# Reshaping a minibinder against a bacterial TIGR01777 family protein

The target was a bacterial TIGR01777 family protein: MRPITWPENCWPWPSTRPASPTPSRFGSTTRPGRAERVSAARQTIFVTGATGLVGSRLCESLVAGGHRVLAHRRDLGSEPASGPNLTWLSGDLLRRGDWQDALADADAVVHLAGAPVAEGRWTRARKNELRASRIASTEQIVFSLARAARPAAVFLCASASGYYGARGEERLDERSPAGDDFLAALCVEWEAAALGAREAGVRVACLRFGAILSRRGGALARMLPAFRLGLGGRLGPGDRYFPWLHEADAVGLIEWAIQPGGSAEGAVNAVAPEAVRMGEWARCLGRVLGRSARLPLPGVALRLALGERGPALVPGQFIEPRAALEMGYGFRHPRLEGALSDLLR

The starting design was a helical minibinder of 91 residues: SDEELIEKYAKKFVDLKEKYGDKEKINGSEFMQLVFAGARYLQANGIDAEKYKEKIDKIVEENPDEDEDDLRFKKFLDLMDYVLEQYKKNN

Predicted complex (target, then binder):
């Protein structure tokens, strides 16, 4: 496996990937006034993908909440300094190693690690890499939980809105069937692997993330400079639904799902409750930036540079967070304009 | 006017290509700036992008050993150079 594992900032040009975007640093620039501690019992939490977009924010939030974090990253080398409540670990999740002993000490496990989906062709070798980085690593975590004398009470595994495939105008919730493309099959297998931990008495939740909105990575970060230059606009017809989630709610849903005695189990859609079309998203971004975004961008011209993967990046999914709402999760940023205003302050 | 928009987007694309187009590696933000500027330029010139997409798709299919994303981006830049040259000849 090549060492290109930074999914958000190297899309869609894998040979020009930046060596190190700042996901390895804890950022707090998007959440003023959120230093309040959670009053729940202190836990030890093992986190994979801890240098990623969501993982770094999660680790920061858990430490600020008084928890002990065992933060795993793939690469050896220049790790950020460990602190009294933060221990950095390394190792290959596909192989046995010291990370398994650390996992055995955890009260909760959060598995966010995975190779970037949208990089390169989906050759047989690339598909194997995508599967190994998600499914095989998940199987190793489940194996480690099954062997632990006192396994974690909860295992939270990332999944993706790609589970559903392209669905047009169909309203989707966690009871909706999977799609039929490669990414849907990957998500089905990924979730099935995670659910194996139930045999060890572990509560398992799979979060199906929509597009995470953040200044530090993802779709927003990639498009933001173009919108600031006045080049932004509606992407093609803009009528496809774009499932999105503010980064604070990505972190909040994980924290809510791993709470001791919590009810989150099985699939949970990690998307904001306000469904928007891509055109609405683009206009809202332009409005928040004080830039005109009224002229449409021709979708076929964008597909020229992005190929068949362009449409796959906005597959058209009207996803509702039914499980989260029914179980009482309170979204901090449920509406797009408020979310973008918060992120771009 | 149409000519003002064409010149505006031509300048934006040329400036961005000068800044980023020769970099060994560009990040996703730099890539999207070039793509958006190029799309605006093609739009202002009334260029039928579908016809060129078909040509680029064929080139990608004929070169399975090359990285698809790199090849598409390279061909996108080649198209932009061609379109810019045609505009200069006509104006």

All structures and binding outcomes here were computed, and would need experiments to confirm them.

Binder helix 2 lay across a largely hydrophobic surface. Its Phe36 sat among target residues including Ala226, Leu231, Leu235 and Leu297, while its Arg40 hydrogen-bonded to the backbone of two target loops. Helix 1 covered target Leu229 and Leu231, and helices 3 and 4 met the target stretch from Val300 to Arg309.

## 1. p.Lys12Ile

With p.Lys12Ile, predicted affinity for the target rose. In helix 1, the lysine had hydrogen-bonded to the backbone of target Leu229 and leaned on target Leu231. Isoleucine kept only the Leu231 contact, and elsewhere binder Glu68 lost its salt bridge to target Arg121. A nonpolar side chain probably suited this leucine patch well enough to outweigh those losses. This mutant became the best design so far.

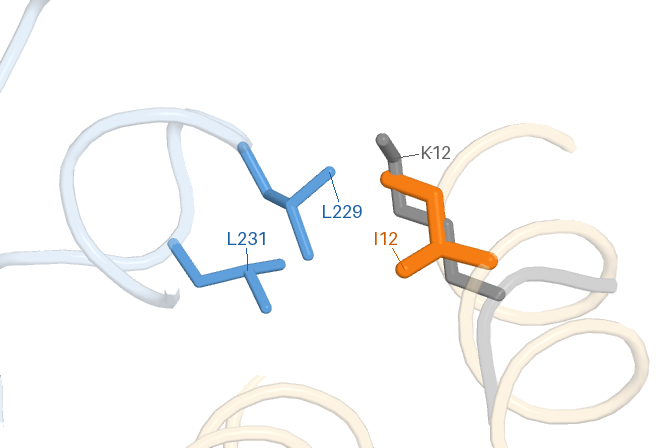
The p.Lys12Ile edit beside target Leu229 and Leu231, with the old side chain gray, the new one orange and target residues blue. In every panel, a dashed line is a polar contact in that particular model; some don't hold up in repeat predictions, and the text doesn't count them.

## 2. p.Asp69Glu/p.Arg72Lys

With p.Asp69Glu/p.Arg72Lys, the modelled complex seemed far more loosely bound, and both edits were dropped. In helix 4, Glu69 preserved the salt bridge to target Arg309. Binder Arg72 had rested against target Ala305 and Gly307, but lysine found no stable partner, and the binder shifted. Both charges were conserved, so side-chain length and shape presumably mattered.

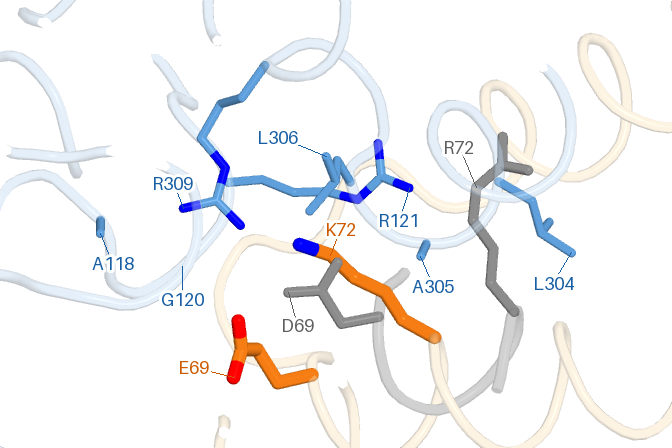
The p.Asp69Glu/p.Arg72Lys edits near target Arg121, Ala305 and Arg309.

## 3. p.Ala39Lys/p.Arg40Ile

The p.Ala39Lys/p.Arg40Ile mutant looked, in prediction, like a far worse binder than the best design so far, and was discarded. Binder Arg40 had hydrogen-bonded to the backbone of target Leu231, Gly232, Leu295 and Pro296, while binder Ala39 grazed nonpolar target residues around Pro298. The mutant could not be placed reliably. Isoleucine's side chain cannot donate hydrogen bonds, and lysine may have crowded a greasy space, so either could have hurt.

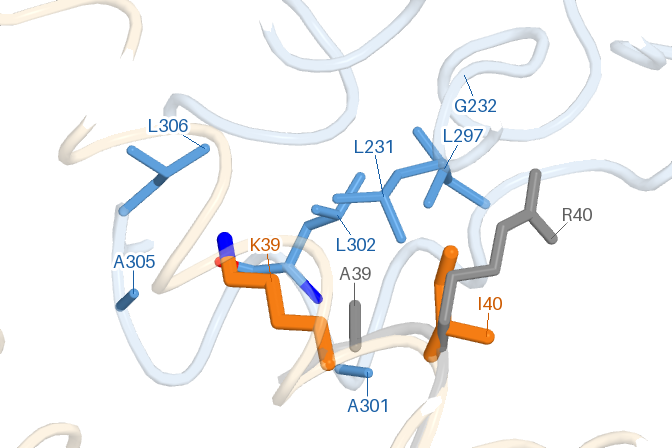
The p.Ala39Lys/p.Arg40Ile mutant laid onto the earlier pose, near target Leu231, Gly232, Leu297 and Ala301.

## 4. p.Phe31Lys/p.Met32Trp/p.Lys53Leu

Set against the best design so far, p.Phe31Lys/p.Met32Trp/p.Lys53Leu was predicted to bind better. In helix 2, Lys31 gave up most of phenylalanine's contact with target Leu306. Binder Trp32 settled against that leucine and target Arg222, whereas methionine had only skimmed the surface. In helix 3, Leu53 stayed against target Arg303 and Leu304, losing a salt bridge to target Glu308 but removing a positive charge beside Arg303. Fuller packing or less repulsion could explain the gain. All three edits were carried forward.

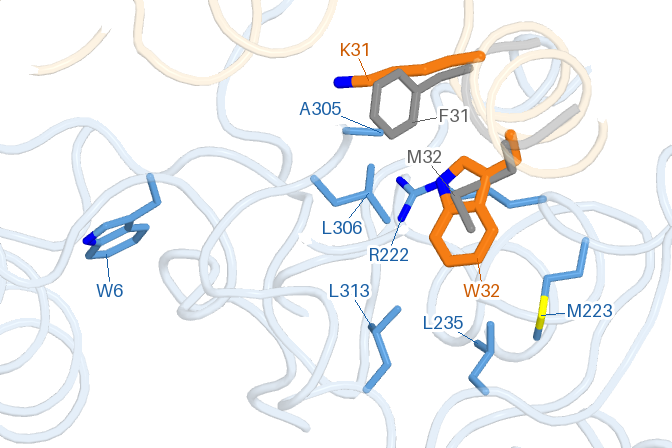
The p.Phe31Lys/p.Met32Trp edits near target Arg222, Met223 and Leu306.

## 5. p.Ala37Ile/p.Arg40Glu/p.Glu68Gln

Predicted binding for p.Ala37Ile/p.Arg40Glu/p.Glu68Gln was far weaker than for the best design so far, and none of the edits was kept. No trustworthy pose emerged. Glutamate at binder position 40 would probably face backbone oxygens with no hydrogen bond to offer. Binder Ile37 also added bulk near target Leu231, and Gln68 could not retain the salt bridge to target Arg121 that the previous mutant had regained.

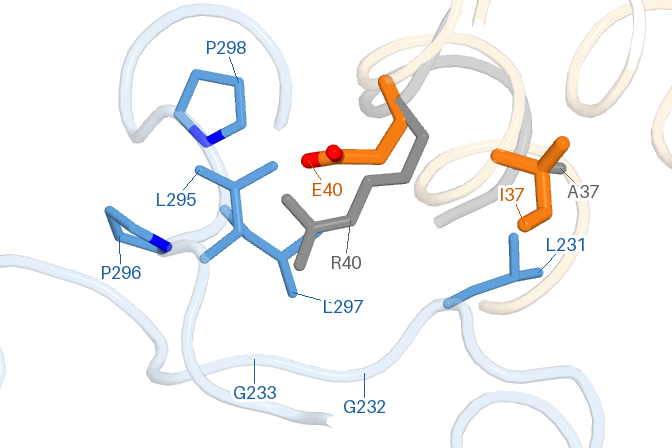
The p.Ala37Ile/p.Arg40Glu edits laid onto the earlier pose, near target Leu231, Gly232, Leu295 and Pro296.

## 6. p.Glu50Gln

Under p.Glu50Gln, computed affinity held about steady, and Glu50 was retained. Both glutamate and glutamine at this helix 3 position merely brushed target Val300, so the charge apparently mattered little.

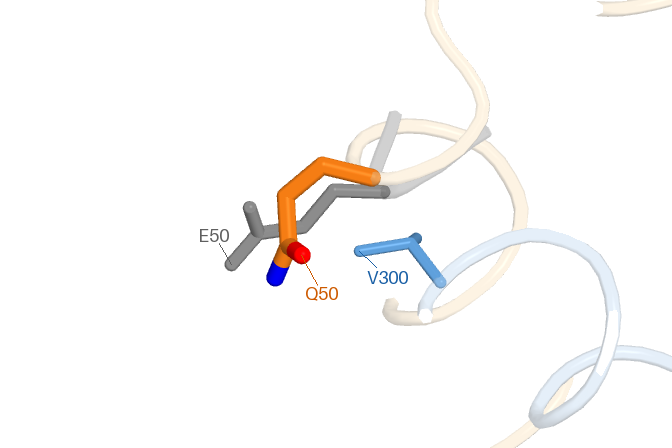
The p.Glu50Gln edit beside target Val300.

## 7. p.Ile12Leu/p.Phe36Leu/p.Arg72Lys

With p.Ile12Leu/p.Phe36Leu/p.Arg72Lys, predicted affinity fell sharply, and the mutant was set aside. Binder Leu12 still met target Leu231. Of phenylalanine's broad hydrophobic seat, however, binder Leu36 retained only target Leu231 and Leu297. Lys72 again lost arginine's contacts with target Ala305 and Gly307, and the binder moved. An underfilled pocket was a plausible cause, though the lysine may have contributed.

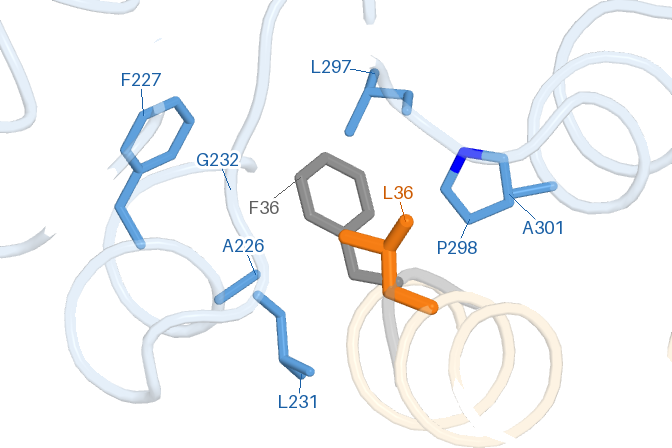
The p.Phe36Leu edit among target Ala226, Phe227, Leu231 and Leu297.

## 8. p.Trp32Met/p.Glu68Asn

With p.Trp32Met/p.Glu68Asn, the modelled complex seemed more tightly bound. The binder resettled, and its restored Met32 now lay against target Arg222, Met223 and Ala305, giving up tryptophan's contact with Leu306. In helix 4, Asn68 traded the salt bridge to target Arg121 for a hydrogen bond to target Glu308, which a neutral amide could probably approach more easily than an acid. Neither edit was tested alone, but tryptophan was evidently dispensable. Both were carried forward.

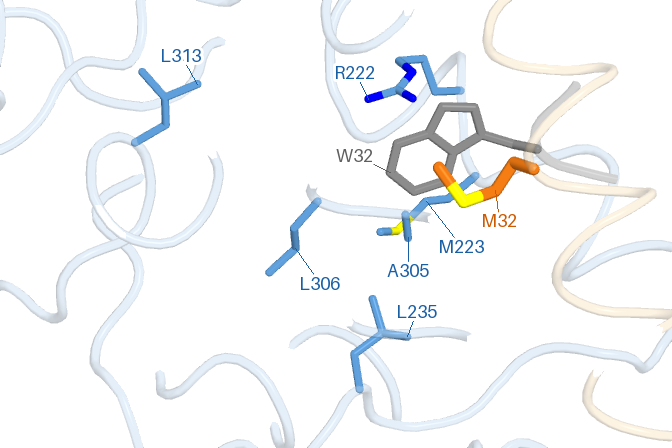
The p.Trp32Met edit near target Arg222, Met223, Ala305 and Leu306.

## 9. p.Arg40Ala/p.Leu53Val

The p.Arg40Ala/p.Leu53Val mutant was predicted to be a much poorer binder than the best design so far, and went no further. Binder Ala40 lost arginine's hydrogen bonds and scarcely reached the target loops. In the altered pose, binder Val53 met target Arg303 and Leu304, where leucine had met Val300. Losing the bridge between the loops seemed the likelier cause, although the edits were not separated.

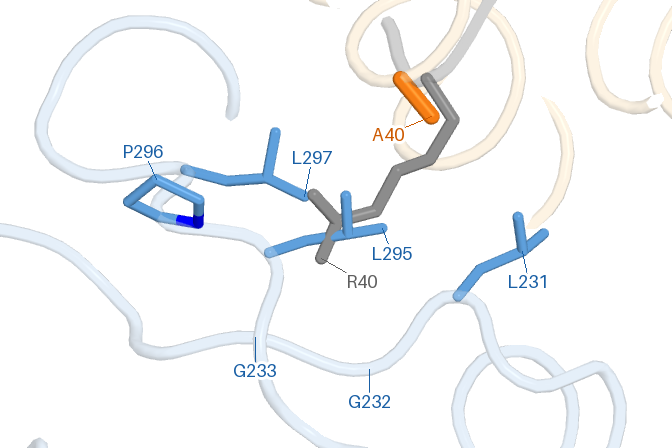
The p.Arg40Ala edit near target Leu231, Gly232, Leu295 and Pro296.

## 10. p.Phe36Met/p.Ala49Glu/p.Asp70Glu

Compared with the best design so far, p.Phe36Met/p.Ala49Glu/p.Asp70Glu had far worse computed binding and was rejected. Binder Met36 kept most of the ring's neighbours but lost target Leu235. In helix 3, Glu49 left target Val300 for Pro298 and the Gly299 backbone, while binder position 70 newly reached target Thr22. The binder shifted, and its Gln43 lost a hydrogen bond to the backbone of target Pro296. The new contacts apparently did not make up for the disturbed fit.

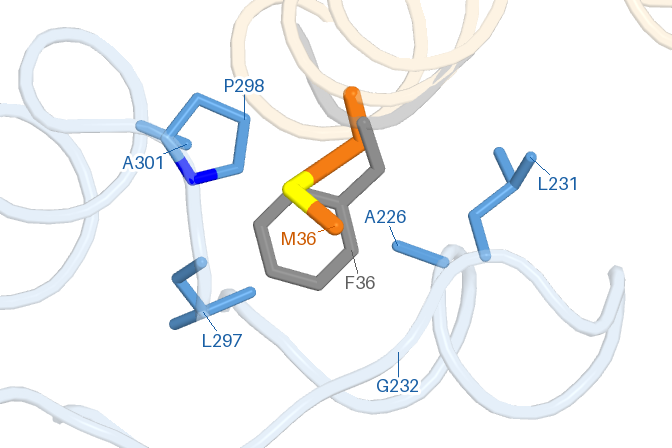
The p.Phe36Met edit, with the old binder laid onto the new pose, near target Ala226, Leu231 and Leu297.

## 11. p.Ser29Tyr

For p.Ser29Tyr, predicted binding was weaker than for the best design so far, so serine stayed. Near the start of helix 2, tyrosine kept the contact with target Arg222 and added Ala221, while binder Gln33 lost target Leu229. These small changes did not clearly explain the decline.

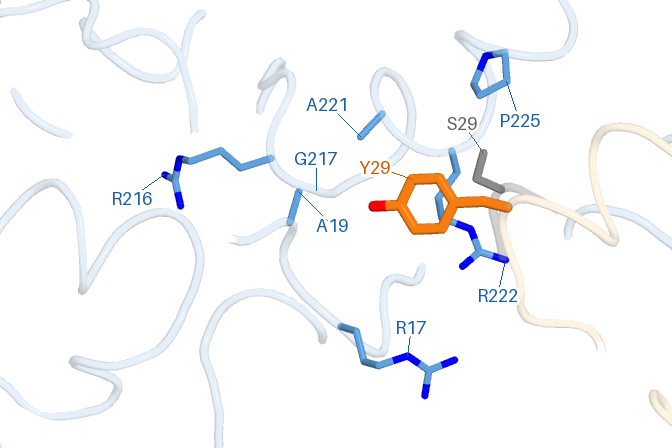
The p.Ser29Tyr edit near target Ala221, Arg222 and Pro225.

## 12. p.Tyr9Ser/p.Arg40Tyr

Under p.Tyr9Ser/p.Arg40Tyr, computed affinity went down steeply, and neither edit was kept. In helix 1, Ser9 no longer reached target Leu231. Binder Tyr40 hydrogen-bonded to the backbone of target Leu295 but let go of the Leu231 loop, and the pose changed. Both edits probably loosened the hold on that loop.

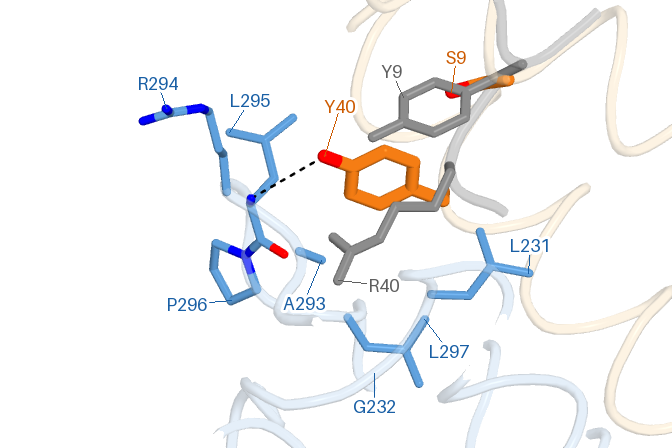
The p.Tyr9Ser/p.Arg40Tyr edits near target Leu231, Ala293 and Leu295.

## 13. p.Asp57Thr

With p.Asp57Thr, predicted affinity fell, and aspartate was retained. In helix 3, Asp57 had formed a salt bridge with target Arg303. Neutral threonine hardly reached that arginine, and the binder shifted, suggesting that the charge pair had helped position it.

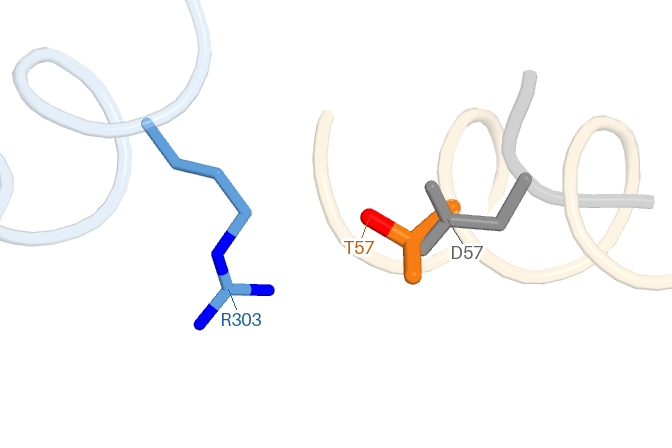
The p.Asp57Thr edit beside target Arg303.

## 14. p.Ala49Glu/p.Phe76Leu

With p.Ala49Glu/p.Phe76Leu, the modelled complex seemed much more loosely bound, and the edits were dropped. As the binder moved, its Glu49 again exchanged target Val300 for Pro298 and the Gly299 backbone. In helix 4, Leu76 kept target Leu304 but also lost Val300. Reduced nonpolar cover of that valine may explain the loss.

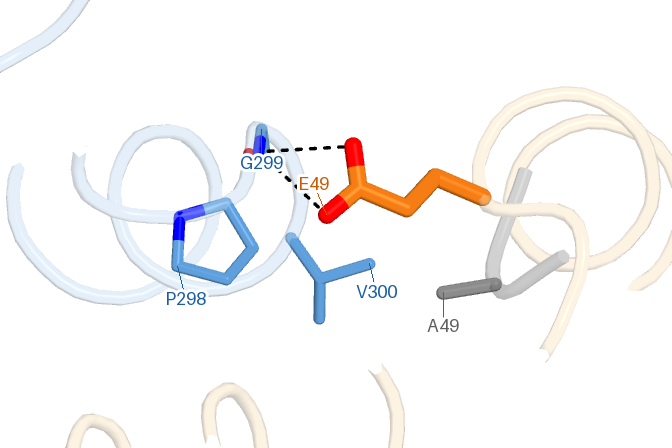
The p.Ala49Glu edit near target Pro298, Gly299 and Val300.

## The final design and what the target wants

The best design overall was mutant 8: SDEELIEKYAKIFVDLKEKYGDKEKINGSEKMQLVFAGARYLQANGIDAEKYLEKIDKIVEENPDEDNDDLRFKKFLDLMDYVLEQYKKNN

It carried p.Lys12Ile/p.Phe31Lys/p.Lys53Leu/p.Glu68Asn and was predicted to bind far better than the start, with a confidently modelled interface.

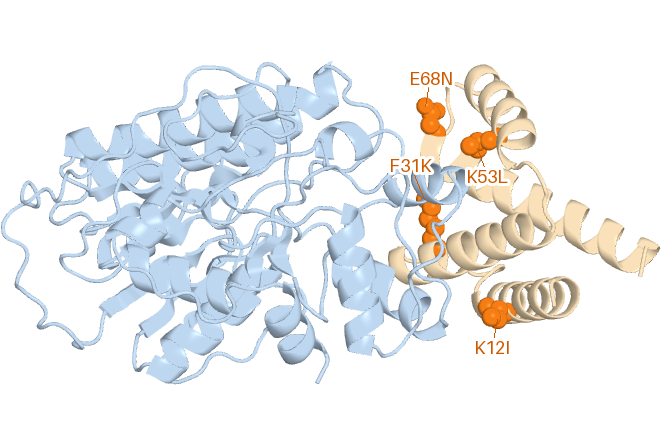
The final complex, with the target pale blue, the binder pale orange and side chains that differ from the start as orange spheres.

The predictions favored a binder anchored by helix 2, with Arg40 bridging two target loops through their backbone and Phe36 filling the adjacent hydrophobic pocket. Around these, they favored binder Tyr9 and a nonpolar Ile12 on target Leu231, small Ala49 and aromatic Phe76 on target Val300, and acidic Asp57 opposite target Arg303. Uncharged Leu53 and Asn68 in the binder each accompanied a gain.

They argued against replacing binder Arg40 or Phe36, and against lysine at 72, glutamate at 49 or tyrosine at 29. Of these preferences, only those at positions 12, 29 and 57 rested on single edits; the rest were inferred from combined ones.